A binder for this site had to cover a face made mostly of strands, where aliphatic side chains and tyrosine rings lay among threonines and charged groups. The chemical problem was to bury the greasy parts without leaving the polar ones stripped of water and short of partners.

The target was a DUF1934 domain-containing protein from Ligilactobacillus saerimneri: MEKYDVQVEITTRQETHDKQVENYHRKFTGQLVNKGEATYIRYREEDGTRVMFKLVTDDQVMLTRTTGQHRTALQFDTTATKVTNHYHTPYGMIELVTRTTRLDHVLDLTKQPQGHLAIDYRLYQGISLLGEYKIRLQFKA

The starting design was a three-helix minibinder of 73 residues: SADEQLERQKIKLLRYLVEYVSASLSPEEKKKMGQKVDKIEKEYNAVKDFGENKAVIKLVFILIGTLKALTSQ

In silico complex, binder last:
Amino acid sequence: MEKYDVQVEITTRQETHDKQVENYHRKFTGQLVNKGEATYIRYREEDGTRVMFKLVTDDQVMLTRTTGQHRTALQFDTTATKVTNHYHTPYGMIELVTRTTRLDHVLDLTKQPQGHLAIDYRLYQGISLLGEYKIRLQFKA
Amino acid sequence: SADEQLERQKIKLLRYLVEYVSASLSPEEKKKMGQKVDKIEKEYNAVKDFGENKAVIKLVFILIGTLKALTSQ
Repeated sequence: MEKYDVQVEITTRQETHDKQVENYHRKFTGQLVNKGEATYIRYREEDGTRVMFKLVTDDQVMLTRTTGQHRTALQFDTTATKVTNHYHTPYGMIELVTRTTRLDHVLDLTKQPQGHLAIDYRLYQGISLLGEYKIRLQFKA
Repeated sequence: SADEQLERQKIKLLRYLVEYVSASLSPEEKKKMGQKVDKIEKEYNAVKDFGENKAVIKLVFILIGTLKALTSQ
């Protein structure tokens, strides 16, 4: 198991079905962790929320977010047409369906790790399209 | 109608949830989202008893509670 301190730059773009567009650009100090066959990129937000991108395979990435006692997970999988994500809350269950249209990552894990991750996906509640989303993450030691 | 308002509330709240879980919002952006959720909660309470779609009414309740908890940290 190897750990590296990394600078993480993340850009997200969200376009809703009614053509409203939001863009976010954030920078964090975080970690890259190699454990077994998976690579983890993680950081904390200002309120202590823990964010983790797990690079499971070339075709599967999991994004988890832990805020206090709440944990959410979005699974991105290009080998599946859609993935159903269940978010269990004290108030009940929320179902979100992801359709991943692009998932690319390039990792240079030599002496000074660096790389990028690109995820394009559509999100549904039932059969209703909520919007189209892009995640771009850069990291370097 | 009440059911039309509830459906619009559902869609807005789902979009806020996805924004929250995917975008690494700043503290200021989280606070603004909480304020928008509070406004929707007031609107929801004014119409929930007149809606007929029980599934939508329940989901809006779940989304309001969840987003209030996430944005009040």

All structures and binding outcomes here were computed predictions, and none was measured in an assay. Each step mutated the binder and compared the variant with the baseline, the best design up to that point.

The first mutation, A to D at position 69 in the binder's third helix, was expected to raise affinity for the target. The alanine had simply rested against target H70, whereas the aspartate touched and hydrogen bonded to both H70 and Y91. Binder F61 also came against that tyrosine. A carboxylate probably suited these rings because both can donate hydrogen bonds. This variant became the baseline.

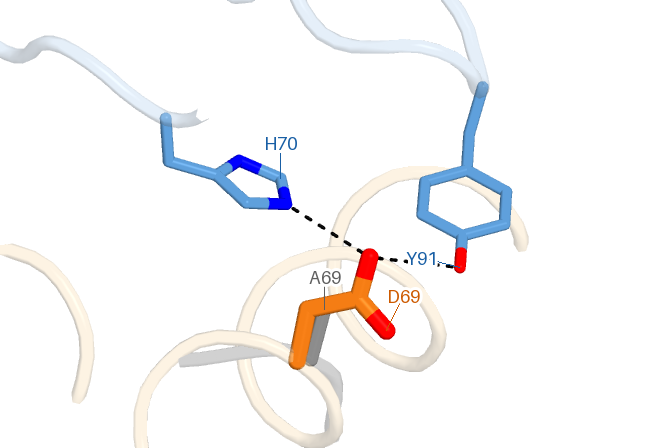
A to D at position 69 beside target H70 and Y91, with the old side chain gray, the new one orange and target residues blue. In every panel, a dashed line is a polar contact in that particular model; the discussion ignores those that don't recur across predictions.

Once Y to W at position 20 was introduced in the first helix, the binder was predicted to be neither tighter nor weaker. The tryptophan kept the backbone hydrogen bond to target R65 and exchanged the tyrosine's bond to T67 for packing against target T49, R65 and T67. The broader ring may have repaid the loss of the hydroxyl. The baseline kept Y20.

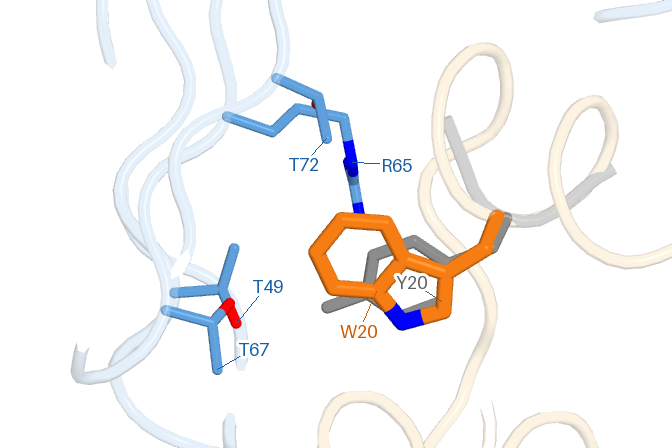
Y to W at position 20, with target T49, R65, T67 and T72.

When L to W at position 25 was made in the loop after the first helix, predicted binding declined. The leucine had lain against target Y24, its backbone bonded to target R26, but the tryptophan found no lasting contact. Binder R15 also lost target T16, and binder E19 lost its packing with target Q14 and its bond to Y24. The indole was probably too bulky here, and L25 stayed.

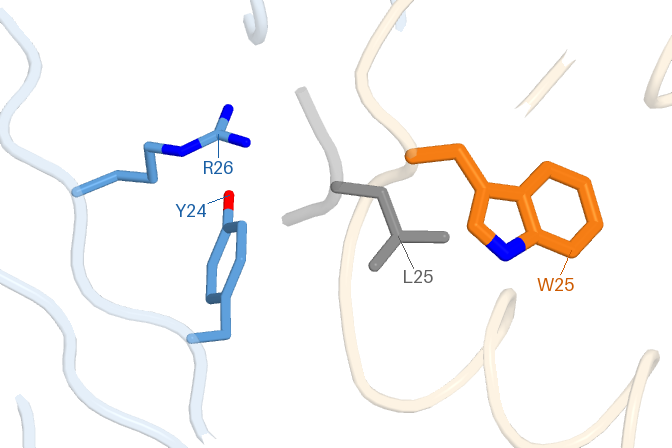
L to W at position 25, with target Y24 and R26.

The variant with I to V at position 62, in the third helix, was modelled as binding about as strongly as the baseline. Valine met the same target residues, Y91, G92 and I94, so the extra carbon of isoleucine seemed to contribute little. The mutation was not carried forward.

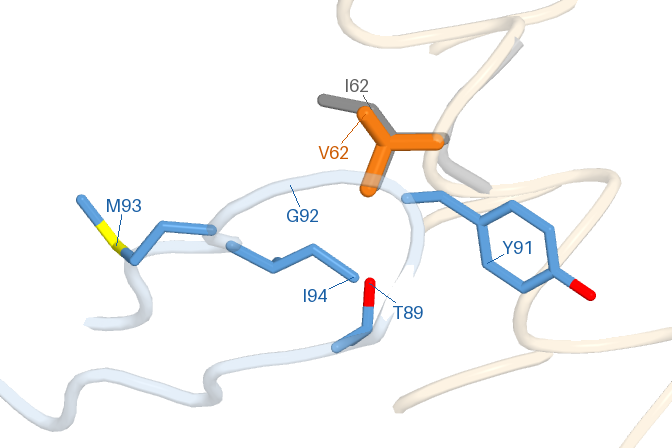
I to V at position 62, with target T89 and Y91 through I94.

L to F at position 17, in the first helix, was expected to raise affinity. The phenylalanine retained the leucine's contacts with target Y87 and I94 and extended to T72 and L96, while binder V18 also reached L96. The larger, flat side chain plausibly filled this mostly hydrophobic patch more completely. F17 joined D69 in the baseline.

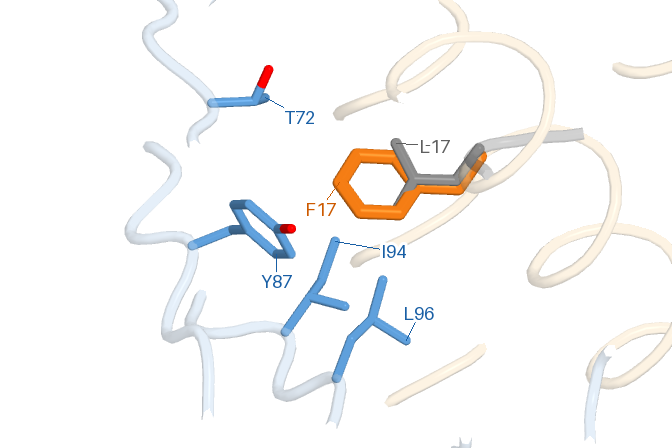
L to F at position 17, with target T72, Y87, I94 and L96.

With D to S at position 69, the design became a weaker binder in the prediction. Serine still hydrogen bonded to target H70 but no longer engaged Y91. Elsewhere, binder V18 lost target L96 and binder L70 lost target T67. A small hydroxyl apparently could not replace a carboxylate spanning both rings, and D69 was retained.

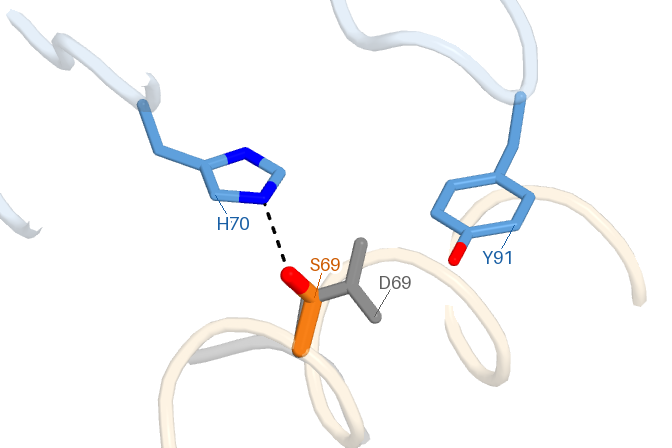
D to S at position 69, with target H70 and Y91.

When F to M at position 17 and S to W at position 24 were introduced together, predicted binding fell sharply, and the binder could not be placed reliably. In the baseline, F17 had covered its hydrophobic patch, and the loop residue S24 had hydrogen bonded to target Y43 and E45. An indole may not have fitted the serine's space, but its effect could not be separated from the loss of the phenyl ring. Neither mutation was kept.

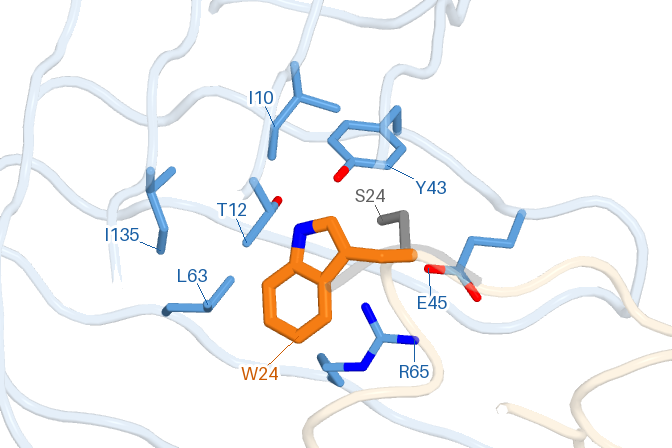
S to W at position 24, with the variant overlaid on the earlier pose near target Y43, E45, L63 and R65.

A variant combining R to Q at position 15 with Q to E at position 35 was predicted to bind about as well as the baseline. In the first helix, Q15 stayed against target T16 but gave up the arginine's salt bridge to target D18. Position 35, in the second helix, made no persistent target contact in either form. The baseline was unchanged.

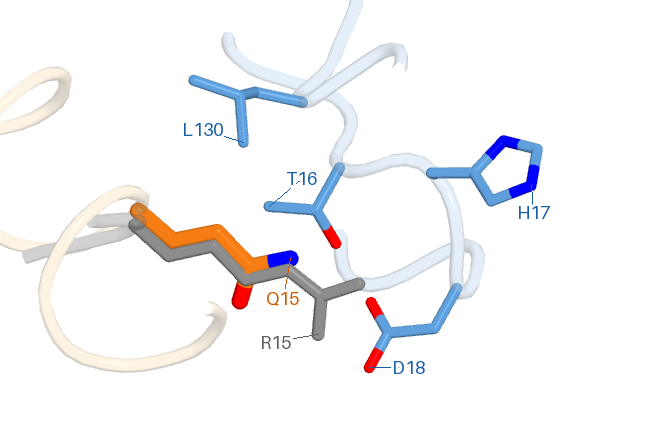
R to Q at position 15, with target T16, H17, D18 and L130.

S to I at position 22, paired with G to Y at position 65, was expected to lower affinity greatly. Binder S22 in the first helix had hydrogen bonded to target Q14, and G65 in the third had only grazed target Y91. The variant had no dependable binding geometry. Both mutations added bulk near the target, so crowding was plausible, though neither could be blamed individually. Both were dropped.

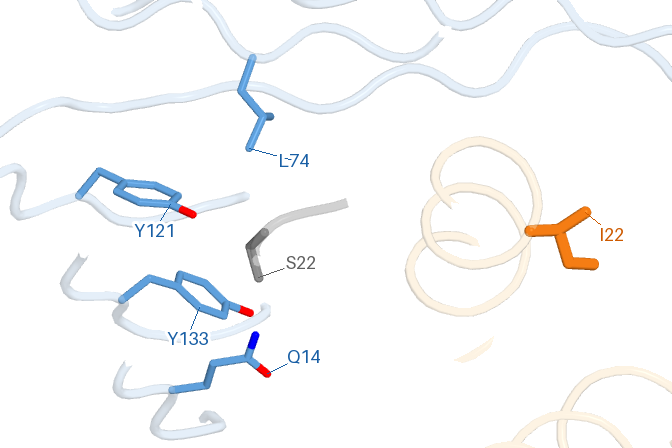
S to I at position 22, with the variant overlaid on the earlier pose near target Q14, L74, Y121 and Y133.

Once R to Q at position 15 was made alone, the modelled binder was neither tighter nor weaker. Again the contact with target T16 survived and the salt bridge to target D18 disappeared. That ion pair seemed to be worth little, as often happens when water competes for the charges. R15 remained.

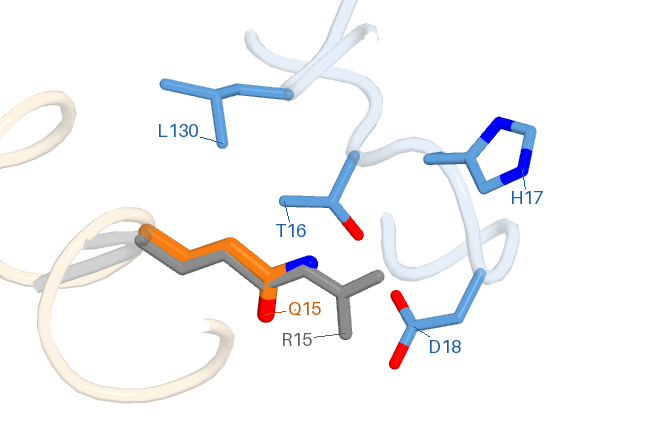
R to Q at position 15 beside target T16, H17, D18 and L130.

When L to T at position 59 was introduced in the third helix, computed binding declined. Both side chains only brushed target Q125, so the contacts did not explain the result. Threonine is more polar and a poorer helix former, and it may have unsettled the binder itself. The leucine was kept.

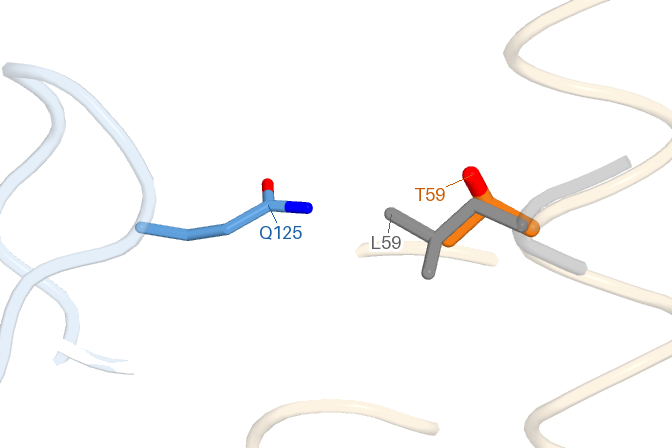
L to T at position 59, with target Q125.

The variant carrying Y to K at position 20 and K to L at position 30 was predicted to bind far less strongly than the baseline, and its placement was uncertain. Binder Y20 had hydrogen bonded to target T67, while K30 in the second helix had formed salt bridges with target E45 and D47, despite the nearby positive charge of target R65. Removing the acids' partner could have hurt, as could putting a lysine in place of the ring beside R65. Neither mutation was retained.

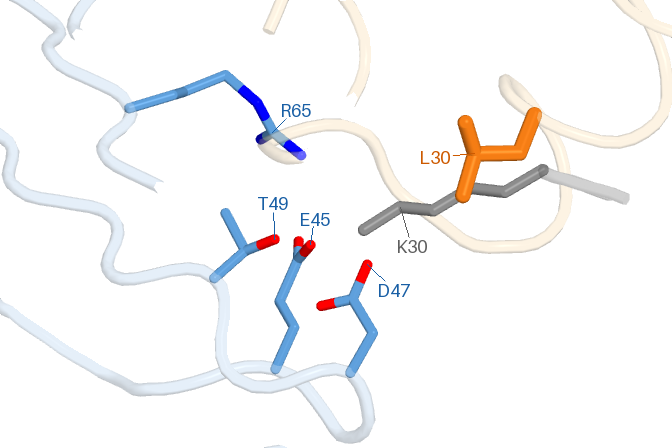
K to L at position 30, with target E45, D47, T49 and R65.

F to W at position 61 was expected to leave affinity intact. Either ring leaned from the third helix onto target Y91, and the larger one found no additional partner. The baseline kept F61.

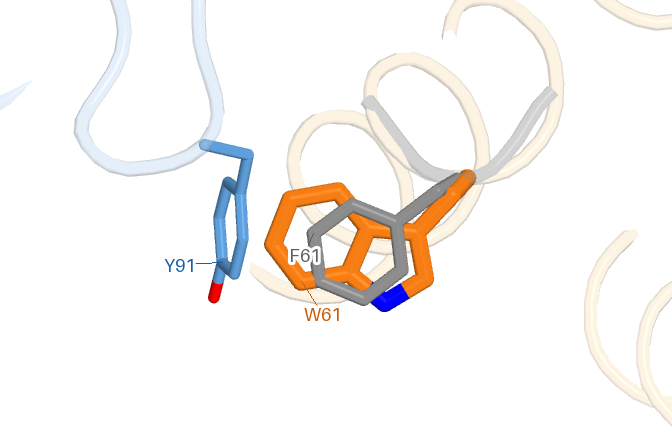
F to W at position 61, with target Y91.

Once I to L at position 62 and D to N at position 69 were introduced, the binder was predicted to be much weaker. Leucine kept the isoleucine's contacts and added target T89 and M93. Asparagine still touched target H70 but made neither of the aspartate's hydrogen bonds, and binder L70 and Q73 both lost target T67. A cost for removing the carboxylate agreed with the earlier serine result, although the leucine's different branching may also have contributed. The baseline stood.

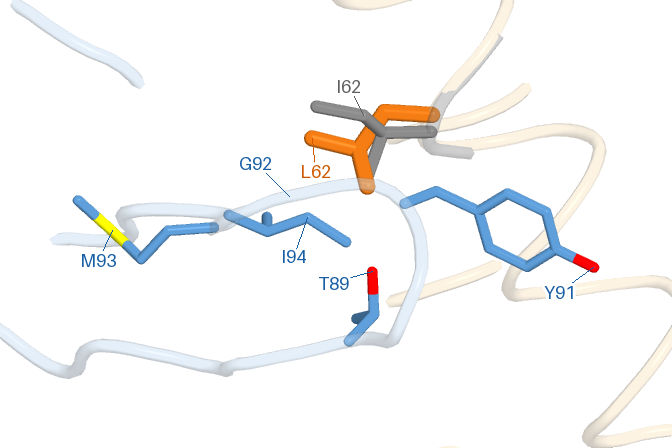
I to L at position 62, with target T89 and Y91 through I94.

When V to H at position 18 and E to T at position 19 were made in the first helix, predicted binding improved. Histidine kept target L123 and Y133, gave up L96, and reached L74 and Y121, hydrogen bonding to the latter. Threonine stayed against target Q14 and Y24 but bonded to Q14, where glutamate had bonded to Y24. Binder K10 gained a hydrogen bond to target Q125, and binder L14 met target L96. Meanwhile, binder R15, F17 and F61 lost their respective links to target D18, T72 and Y91. A ring able both to pack and to hydrogen bond plausibly suited this patch of leucines and tyrosines, but the gain could be assigned only to the pair. Both entered the baseline.

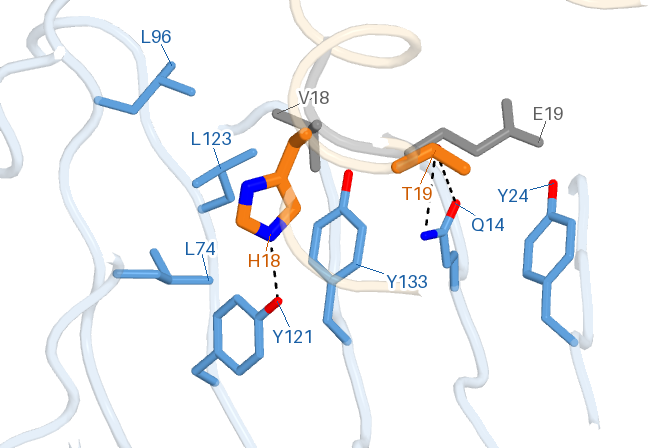
V to H at position 18 and E to T at position 19, with target Q14, Y24, L74, L96, Y121, L123 and Y133.

The variant with S to K at position 24 was modelled as binding far less strongly than the baseline. Lysine formed a salt bridge with target E46 but lost the serine's hydrogen bonds to target Y43 and E45 and its backbone bond to R26. Binder A23 and L25 lost their backbone bonds to the target too. The long side chain probably displaced the loop, and a further salt bridge, from binder E29 to target R26, did not compensate. S24 stayed.

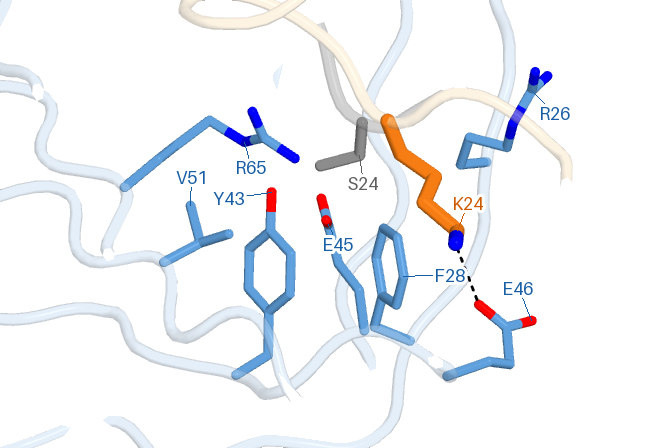
S to K at position 24, with target R26, F28, Y43, E45 and E46.

V to L at position 21, together with S to N at position 24, was expected to leave affinity about the same. In the first helix, leucine kept target T72 and added L74 and Y87. Asparagine preserved the hydrogen bond to target Y43 and the backbone bond to R26, though not the bond to E45. Elsewhere, packing was gained at binder I11 and lost at K10, L14 and A23. A compact polar residue seemed tolerable in the loop, although the leucine may have masked a cost. The pair was not carried forward.

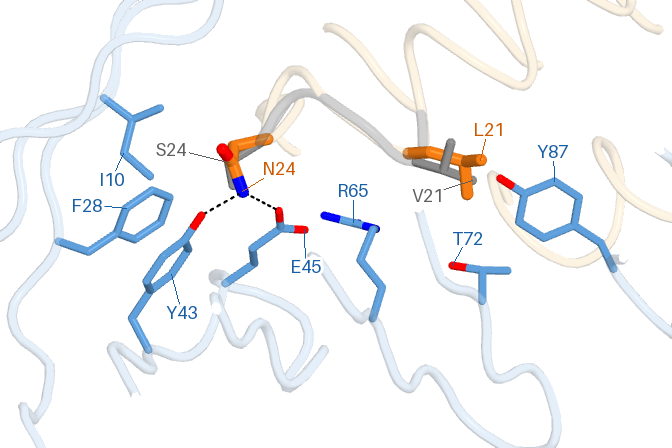
V to L at position 21 and S to N at position 24, with target F28, Y43, E45, T72 and Y87.

With N to D at position 53, the binder was computed to be neither tighter nor weaker. This loop position had no lasting target contact before or after, so the new charge presumably had nothing to act on. N53 remained.

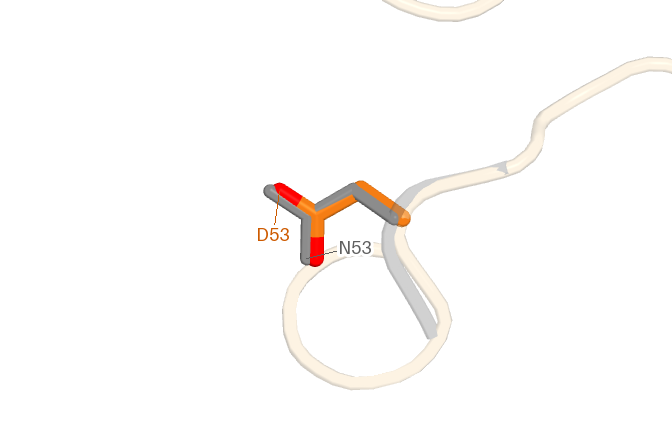
N to D at position 53, with no target residue near enough to be drawn.

When L to P at position 63 was introduced, predicted binding declined steeply. The leucine had rested on target I94, whereas proline held no contact and the binder sat differently on the target. Lacking an amide hydrogen, proline probably disrupted the third helix as well as removing hydrophobic surface. The mutation was dropped.

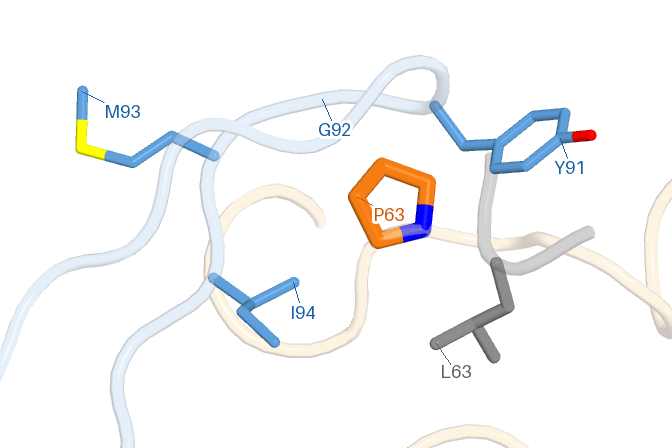
L to P at position 63, with the old binder overlaid on the new pose near target Y91 through I94.

The best design carried F17, H18, T19 and D69, and was predicted to bind far better than the start, with a confidently modelled interface. Its sequence was: SADEQLERQKIKLLRYFHTYVSASLSPEEKKKMGQKVDKIEKEYNAVKDFGENKAVIKLVFILIGTLKDLTSQ

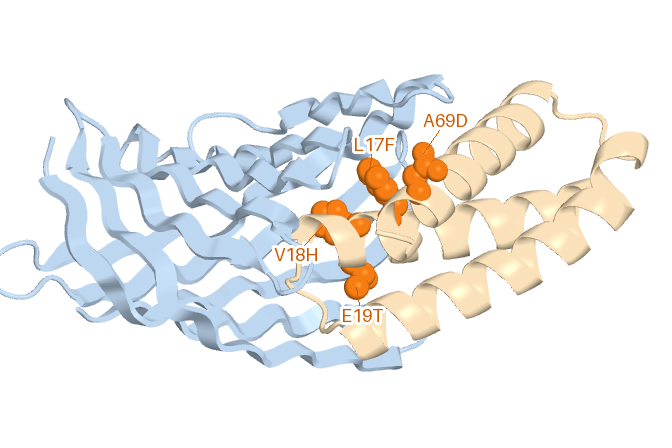
The final complex, with the target pale blue, the binder pale orange and side chains that differ from the start as orange spheres.

The predictions favored a first helix that covered the target's hydrophobic residues while pairing with the polar groups among them. That meant leucine at binder position 14, phenylalanine at 17 against target Y87, I94 and L96, and histidine with threonine at 18 and 19, bonded to target Y121 and Q14. Either tyrosine or tryptophan served at 20. In the following loop they favored a compact hydrogen-bonding residue at 24 and leucine at 25, with the backbone held against target R26, while binder K30 nearby paired with target E45 and D47. On the third helix, they favored leucine at 59 and 63, isoleucine or valine at 62, and aspartate at 69 to bridge target H70 and Y91.

The changes to avoid, on these predictions, were lysine at 24, tryptophan at 25, threonine at 59, proline at 63 and loss of the carboxylate at 69. Bulk at 22 or 65, tryptophan at 24, and loss of the rings at 17 and 20 or the charge at 30 were suspect, but were seen only in pairs. Extra contacts or salt bridges alone did not ensure better predicted binding, which seemed to depend on adding them while keeping the hydrogen bonds of the loop and of position 69.